Side chains of a minibinder against a Myxococcota thioesterase domain-containing protein

An isoleucine sits on an accessible strand of the target, offering a binder both a branched, oily side chain to cover and a backbone to hydrogen bond with. The target is a thioesterase domain-containing protein from Myxococcota, possibly just one domain of it.

The target sequence is: MPLGMPFRSIQHVYFDDLDALNILHNVRYLLFSERARGELFNALGFRWEDDLATNPDKYHVVAEHQIRYLAPVRGEGELTVEIEPVHLGTSSAILSARVKSMHGDVVHAEGTTRLVRLDPTTNKPCSWSDRFRNAFGPLVRKKA

The starting minibinder, 73 residues long, is: DQTYEASARRNGPDRFTLYLRVDIDGRPSWIAFRIKEDDLDPAADYVAKVVGEEPSDEFKEVVRAAIERAKAQ

Co-folded model of the target and the binder:
């Protein structure tokens, strides 16, 4: 069953996510994006709780985050985090993320995350598995 | 006419991630909700707004079954 894009994750902002001005702390956007990415991978069958023999692609790192803050989130409530694959390379993958109000009226932040698959014995970049390519690749936003 | 598919993963004693498939704008879409065990109201409210109609009893049955399966695992 092909997954519709973007993938949406409903995240809740709690009191301790807010700073002294009652505004969502800027690093929490990255946390929400990371959770959404994990939920997407789980939905694709790439489960974090599986061992490396079952899910070798889980051994990857974030090489880069880019994020722009467009409108502050004030107070507790729900947000919609939208995740979409935008690139798949040999050892890298890029996902875009948008943090929006619950119903999409406001875009609070947007950005990208670059992942790099690593070989767990050498910690050097290595190719994504064929299973990962077959699941992730079709979701990548089509080029013009 | 709207159909639902759901699965869930347990995140803690009373915390779950609900994965719900619904048609949005004529396309199947998956949405993840972080919920407490029996509180389906946030998911139901979101579905009502994005689908444009109140969720049916089928929605409740499908979602509760998914949560019960996750509890058993």
């Amino acid at each position: 069953m092909p997954l519709g894009m973007p993938f949406r994750s409903i995240q809740h902002v709690y009191f301790d996510d807010l700073d002294a001005l009652n505004i969502l702390h800027n690093v929490r956007y990255l946390l929400f994006s990371e959770r959404a990415r994990g939920e997407l991978f789980n939905a694709l069958g790439f489960r974090w709780e599986d061992d490396l023999a079952t899910n070798p692609d889980k051994y990857h790192v974030v090489a880069e985050h880019q994020i722009r803050y467009l409108a502050p989130v004030r107070g507790e409530g729900e947000l919609t985090v939208e995740i979409e694959p935008v690139h798949l390379g040999t050892s890298s993958a890029i996902l875009s993320a948008r943090v929006k109000s619950m119903h999409g009226d406001v875009v609070h932040a947007e950005g990208t995350t670059r992942l790099v698959r690593l070989d767990p014995t050498t910690n050097k970049p290595c190719s994504w598995s064929d299973r990962f390519r077959n699941a992730f690749g079709p979701l990548v936003r089509k080029k013009a | 006419d709207q159909t639902y598919e759901a699965s869930a993963r347990r995140n803690g004693p009373d915390r779950f991630t609900l994965y719900l498939r619904v048609d949005i704008d004529g396309r199947p879409s998956w949405i993840a909700f972080r919920i407490k065990e029996d509180d389906l109201d946030p998911a139901a409210d979101y579905v009502a707004k994005v689908v444009g109609e109140e969720p049916s009893d089928e929605f409740k049955e499908v979602v509760r079954a998914a949560i019960e399966r996750a509890k058993a695992q």

That isoleucine is Ile10. In the starting design, the binder's third strand pairs with the backbone of target Arg8 and Ile10. Its sheet also meets the target's N-terminal loop and the helix bearing Glu39, Asn42 and Ala43, while its first helix reaches target Met102 and His103.

Every structure and effect on binding described here is a computer prediction, with nothing measured. Each mutant is made from, and compared with, the best design so far, called the template.

What do S29Y and W30F do together? On the binder's third strand, Ser29 grazes target Arg8, and Trp30 rests against target Leu3 and Phe7. The modelled interaction gets much stronger, and both edits enter the template. Tyr29 still only grazes Arg8, but the binder shifts, and Phe30 lies along target Pro2, Leu3 and Gly4 with a new backbone hydrogen bond to Arg8. The smaller ring probably fits the loop better and lets the strands pair more closely, though the two edits are not tested apart.

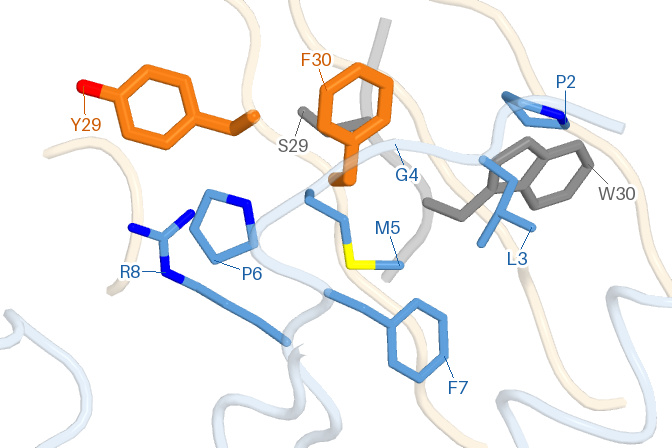
W30F and S29Y, with old side chains in gray, new ones in orange, and target Pro2 through Arg8 in blue. In every panel, a dashed line is a polar contact in that particular model; the text follows the consensus of the predictions, so the two can differ.

How does F30T fare? It puts a small polar residue in place of the ring lying on target Pro2, Leu3 and Gly4. This mutant is a far poorer predicted binder and is set aside. Thr30 keeps the backbone bond to target Arg8, touches Leu3 and Phe7, and hydrogen bonds to the Gly4 backbone. That added bond apparently cannot replace a broad nonpolar face against the loop.

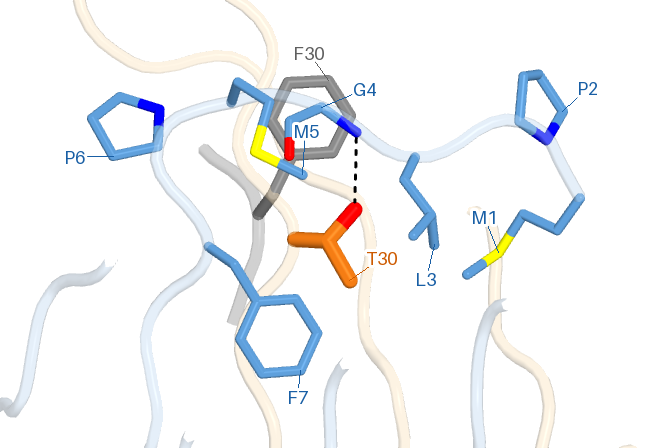
F30T beside the target stretch from Met1 to Phe7.

What about R9H with F30W? Arg9, on the binder's first strand, touches target Asn42 and the like-charged Arg47 and forms a salt bridge with Glu49, while Phe30 covers the target's N-terminal loop. The pair is computed to be unfavorable, so the template stands. In a shifted pose, His9 touches only Glu49, and Trp30 returns to target Leu3 and Phe7 without the backbone bond to Arg8. Tryptophan may be too bulky for close strand pairing, but the histidine could share the blame.

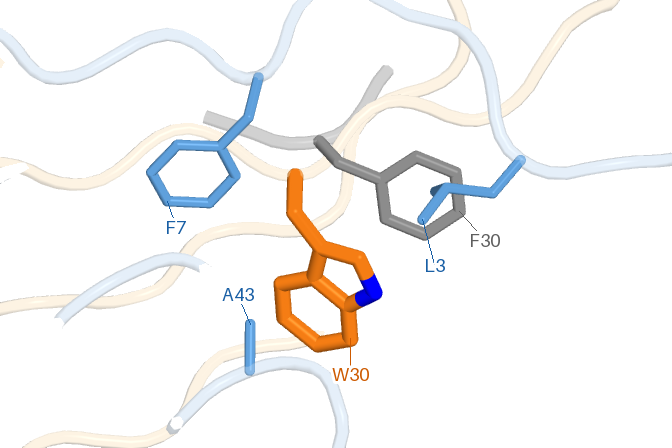
F30W near target Leu3, Phe7 and Ala43, with the old binder overlaid on the new pose.

What follows from R34L and Y46F? Arg34, on the binder's third strand, has no steady partner in the template. Tyr46, on its first helix, touches target Ile10, Glu78 and Met102 and hydrogen bonds to His12. The modelled interaction gets much weaker, and neither edit is kept. No reliable pose emerges, so new contacts cannot be read. Losing the tyrosine hydroxyl may matter, as may losing the arginine's charge.

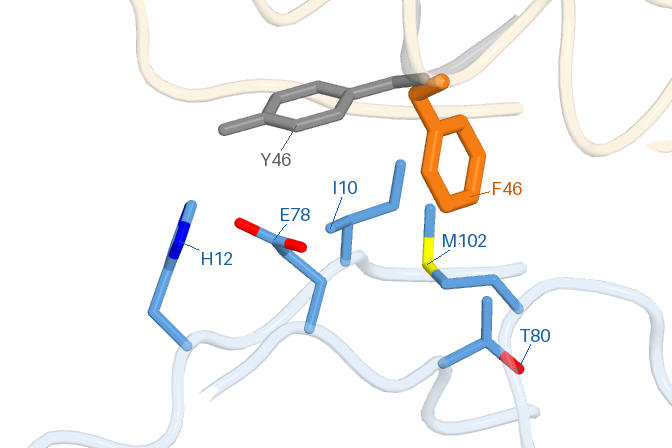
Y46F overlaid on the template's pose, near target Ile10, His12, Glu78 and Met102.

How do R9L and Y46R compare with the template? They replace the arginine beside target Asn42, Arg47 and Glu49, and the tyrosine bonded to target His12. The mutant is a better predicted binder and becomes the template. Leu9 touches target Met1 and Asn42. Arg46 stays against target Ile10 and Met102 and forms a salt bridge with Glu78, and binder Val50 now reaches Ile10. Relief of repulsion near Arg47 and the new charge pair are both plausible contributors.

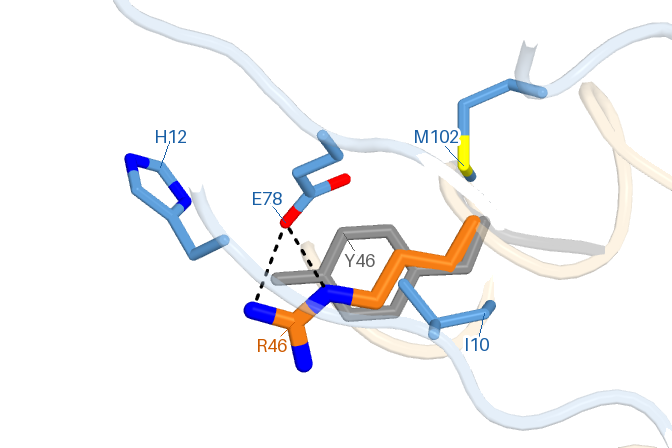
Y46R among target Ile10, His12, Glu78 and Met102.

What happens with R46N? The edit shortens and neutralizes the side chain that spans target Ile10 and Met102 and pairs with Glu78. Predicted binding is about the same, and the template keeps its arginine. Asn46 touches only Ile10, but binder Lys49 takes up a salt bridge with Glu78. The neighbor may be compensating, which suggests that the charge need not come from position 46.

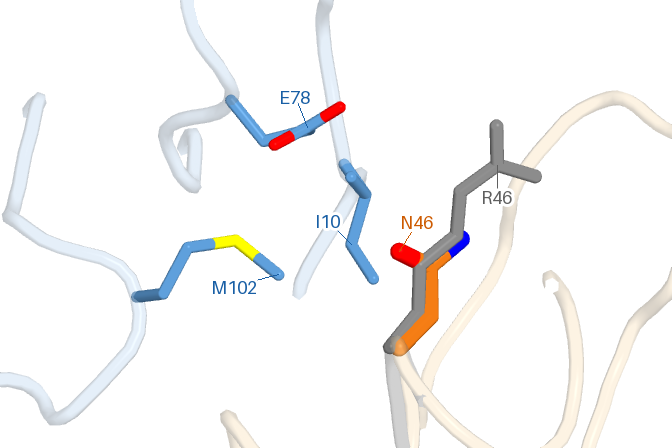
R46N with target Ile10, Glu78 and Met102.

What is the effect of E5Q with R21P? Glu5, on the binder's first strand, rests on target Pro2, which Arg21 on its second strand only brushes. The combination is computed to be strongly unfavorable and is dropped. The binder cannot be placed with confidence. Proline lacks the backbone hydrogen that a strand shares with its neighbor, so damage to the binder's sheet is a reasonable guess, although E5Q may contribute.

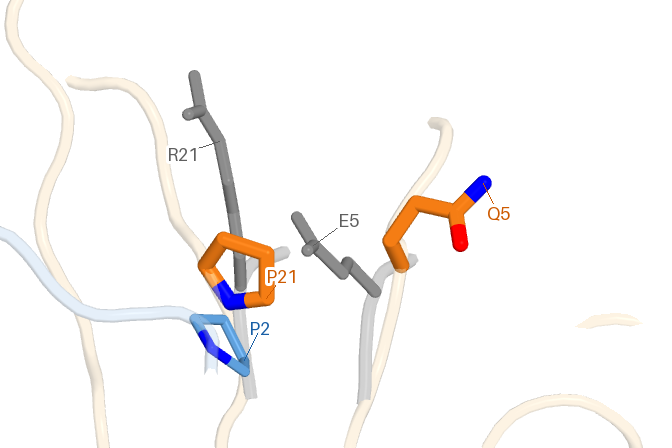
E5Q and R21P overlaid on the template's pose, beside target Pro2.

Where do S7Y and L9Y lead? Both positions lie on the binder's first strand, with Ser7 against target Met1 and Leu9 against target Met1 and Asn42. The result is a much poorer predicted binder, and the template is unchanged. Tyr7 finds no steady partner, Tyr9 touches target Arg47, and the pose shifts so that binder Tyr19 loses target Met1 and Pro2. Two large rings may crowd the space where the target's N-terminus lay.

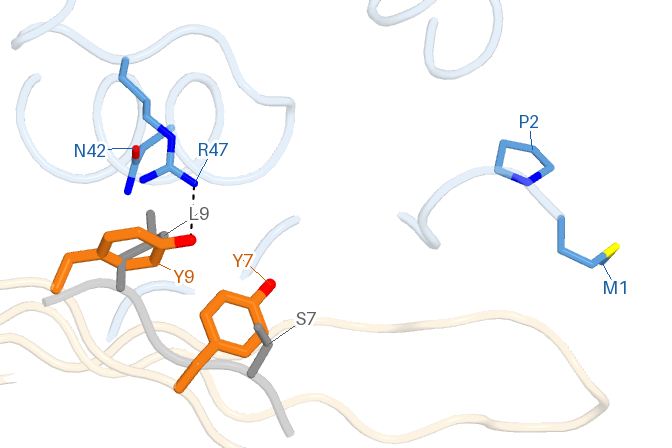
L9Y and S7Y with target Met1, Pro2, Asn42 and Arg47.

What does V50T change? Val50, on the binder's first helix, touches target Ile10, and threonine has nearly the same shape with a hydroxyl replacing one methyl. The modelled interaction gets far weaker, so valine stays. Thr50 still touches Ile10 and adds target Met102, but the binder shifts and its first strand loses contacts with target Met1 and Pro2. A polar group probably sits badly in this oily patch.

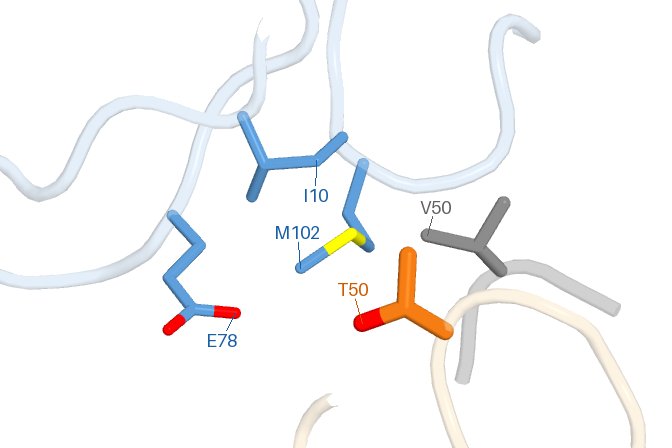
V50T near target Ile10, Glu78 and Met102, with the old binder overlaid on the new pose.

And A32Q with R46V? Ala32, on the binder's third strand, touches target Phe7 and makes backbone hydrogen bonds with Arg8 and Ile10, while binder Arg46 pairs with target Glu78. This mutant is a far poorer predicted binder and is discarded. It has no dependable pose. Since position 46 tolerates asparagine, suspicion falls on glutamine crowding the paired strands, though valine could also unsettle the binder's helix.

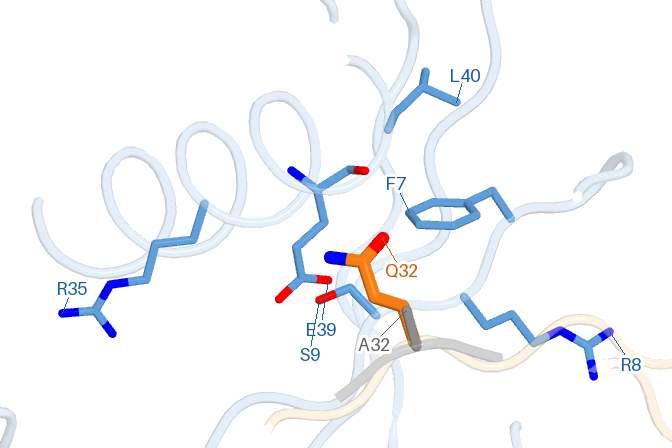
A32Q overlaid on the template's pose, near target Phe7, Arg8, Ser9 and Glu39.

How do two lysines, L9K and V50K, behave? Binder Leu9 touches target Met1 and Asn42, and binder Val50 touches target Ile10. The edits are computed to be highly unfavorable, and neither carries forward. With the pose uncertain, the explanation rests on chemistry: one lysine would restore positive charge near target Arg47, and the other would press a charge against Ile10.

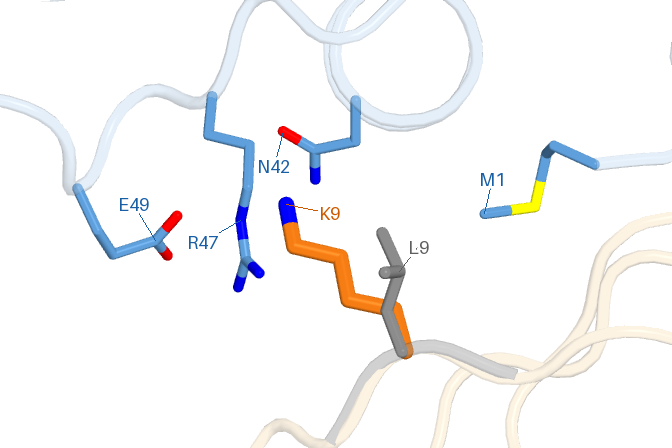
L9K overlaid on the template's pose, among target Met1, Asn42, Arg47 and Glu49.

What comes of Y19F with A32V? Tyr19, on the binder's second strand, touches target Met1, Pro2, Phe7, Glu39 and Ala43 and hydrogen bonds to the Glu39 backbone. Binder Ala32 also meets Phe7. The modelled interaction becomes much weaker, and the template stays. No trustworthy pose is found. Phenylalanine cannot make the hydroxyl's bond, and valine adds bulk where the strands meet, so either could be responsible.

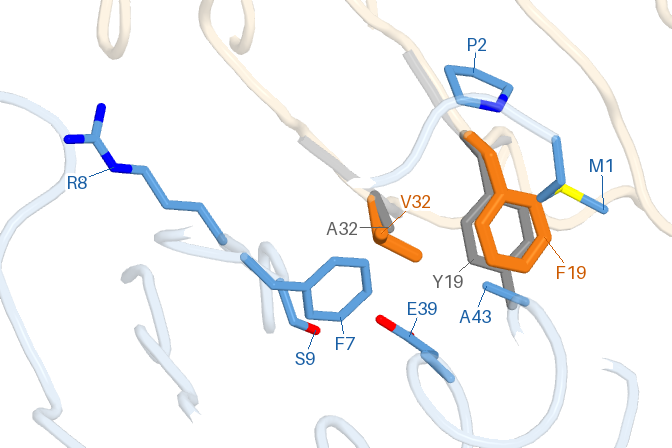
Y19F and A32V overlaid on the template's pose, near target Pro2, Phe7, Glu39 and Ala43.

What if the edits are A32I and V50I? Both enlarge a nonpolar side chain, the first beside target Phe7 and the second beside target Ile10. A much poorer predicted binder results, and it is not kept. Its placement is too uncertain to give contacts. Every larger residue tried at position 32 accompanies a steep loss, which suggests a tight space, although each comes with a second edit.

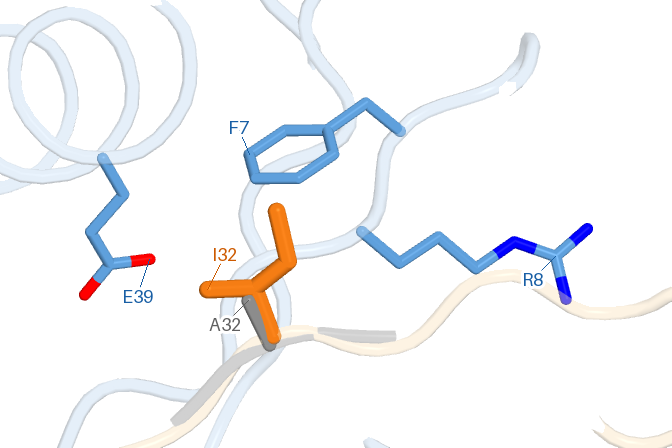
A32I overlaid on the template's pose, beside target Phe7, Arg8 and Glu39.

How does P42L turn out? Pro42 sits in the binder's first helix and makes no steady contact with the target. The edit is computed to be favorable and joins the template. Leu42 only brushes target Glu78, so contacts hardly explain the gain. Replacing proline may steady the helix that carries binder Arg46, Lys49 and Val50.

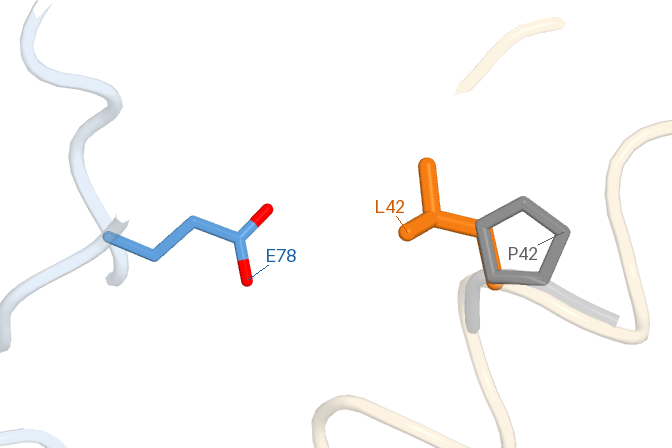
P42L beside target Glu78.

What do I31T and F33S bring? Ile31 and Phe33, on the binder's third strand, both lie against target Ile10. The modelled interaction gets weaker, and the template keeps both residues. Thr31 only skims target Arg8 and Ile10, Ser33 still touches Ile10, and binder Val50 loses it. Thinner nonpolar cover over Ile10 seems to outweigh a salt bridge gained between binder Arg34 and target Glu39.

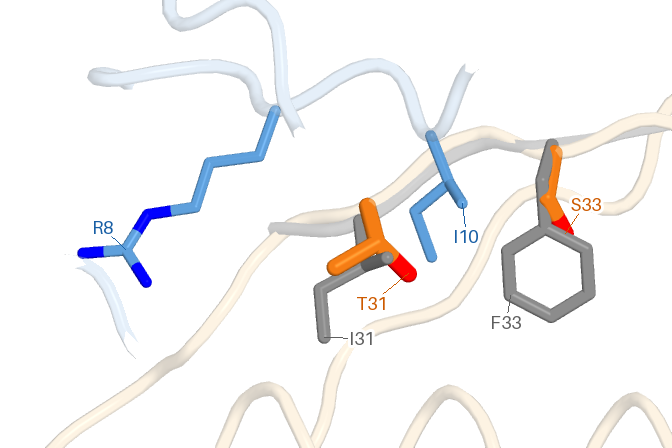
I31T and F33S with target Arg8 and Ile10.

What about A6Y with F30S? Ala6, on the binder's first strand, lightly touches target Pro2, and binder Phe30 rests on target Leu3 and Gly4. This is a far poorer predicted binder, so it is set aside. Tyr6 has no steady partner. Ser30 touches target Gly4 and Phe7 and bonds to the Gly4 and Arg8 backbones, while binder Ser7 and Leu9 lose target Met1. The resemblance to F30T points toward the missing ring, without clearing A6Y.

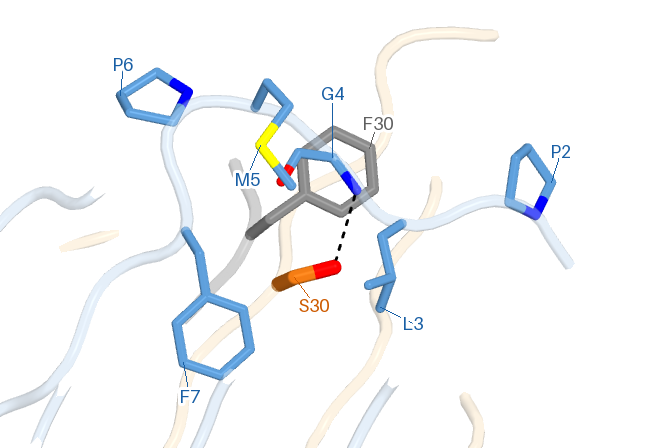
F30S beside the target stretch from Pro2 to Phe7.

How do L20E and R21V fare? Leu20 and Arg21, on the binder's second strand, each make only glancing contact with target Pro2. The pair is computed to be very unfavorable and is not adopted. Neither new residue holds a target contact. Binder Arg27 and Pro28 pick up the target's N-terminal loop, while Glu5, Ser7 and Leu9 lose contacts with it. The effect may be indirect, perhaps through a charged glutamate disturbing the binder's own packing.

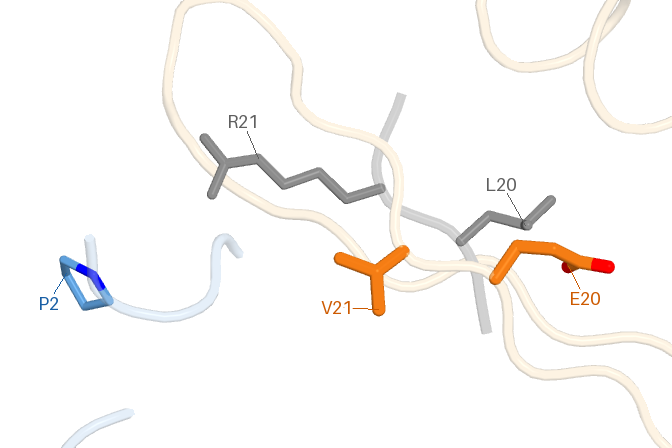
L20E and R21V beside target Pro2.

The best design overall is the template reached with P42L, which also carries R9L, S29Y, W30F and Y46R. It is a far better predicted binder than the start, and its interface is modelled with confidence.

Its sequence is: DQTYEASALRNGPDRFTLYLRVDIDGRPYFIAFRIKEDDLDLAADRVAKVVGEEPSDEFKEVVRAAIERAKAQ

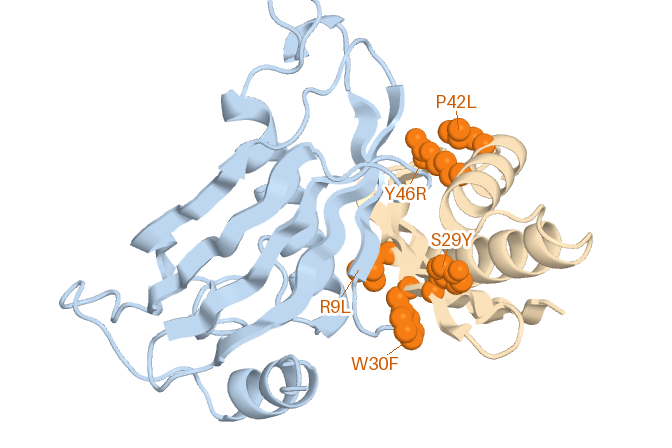
The whole final complex, with the target in pale blue, the binder in pale orange, and side chains that differ from the start as orange spheres.

What does this target want from a binder? The predictions favor a strand paired with the backbone of target Arg8 and Ile10 through binder positions 30 and 32. Phenylalanine fares best at 30, lying along the target's N-terminal loop, and 32 appears to need something as small as alanine. They also favor nonpolar cover for target Ile10 from binder Ile31, Phe33 and Val50, and a tyrosine at 19 that spans the target's loop and helix while bonding to the Glu39 backbone.

Around that center, the favored binder has an uncharged leucine at 9 near target Arg47, leucine in place of proline at 42, and a positive charge within reach of target Glu78, apparently from either 46 or 49. The clearest things to avoid are small polar residues at 30 and 50. On the less direct evidence of paired edits, the predictions also discourage bulk at 32, large rings at 7 and 9, polar replacements at 31 and 33, and putting glutamate at 20 or proline at 21 in the second strand.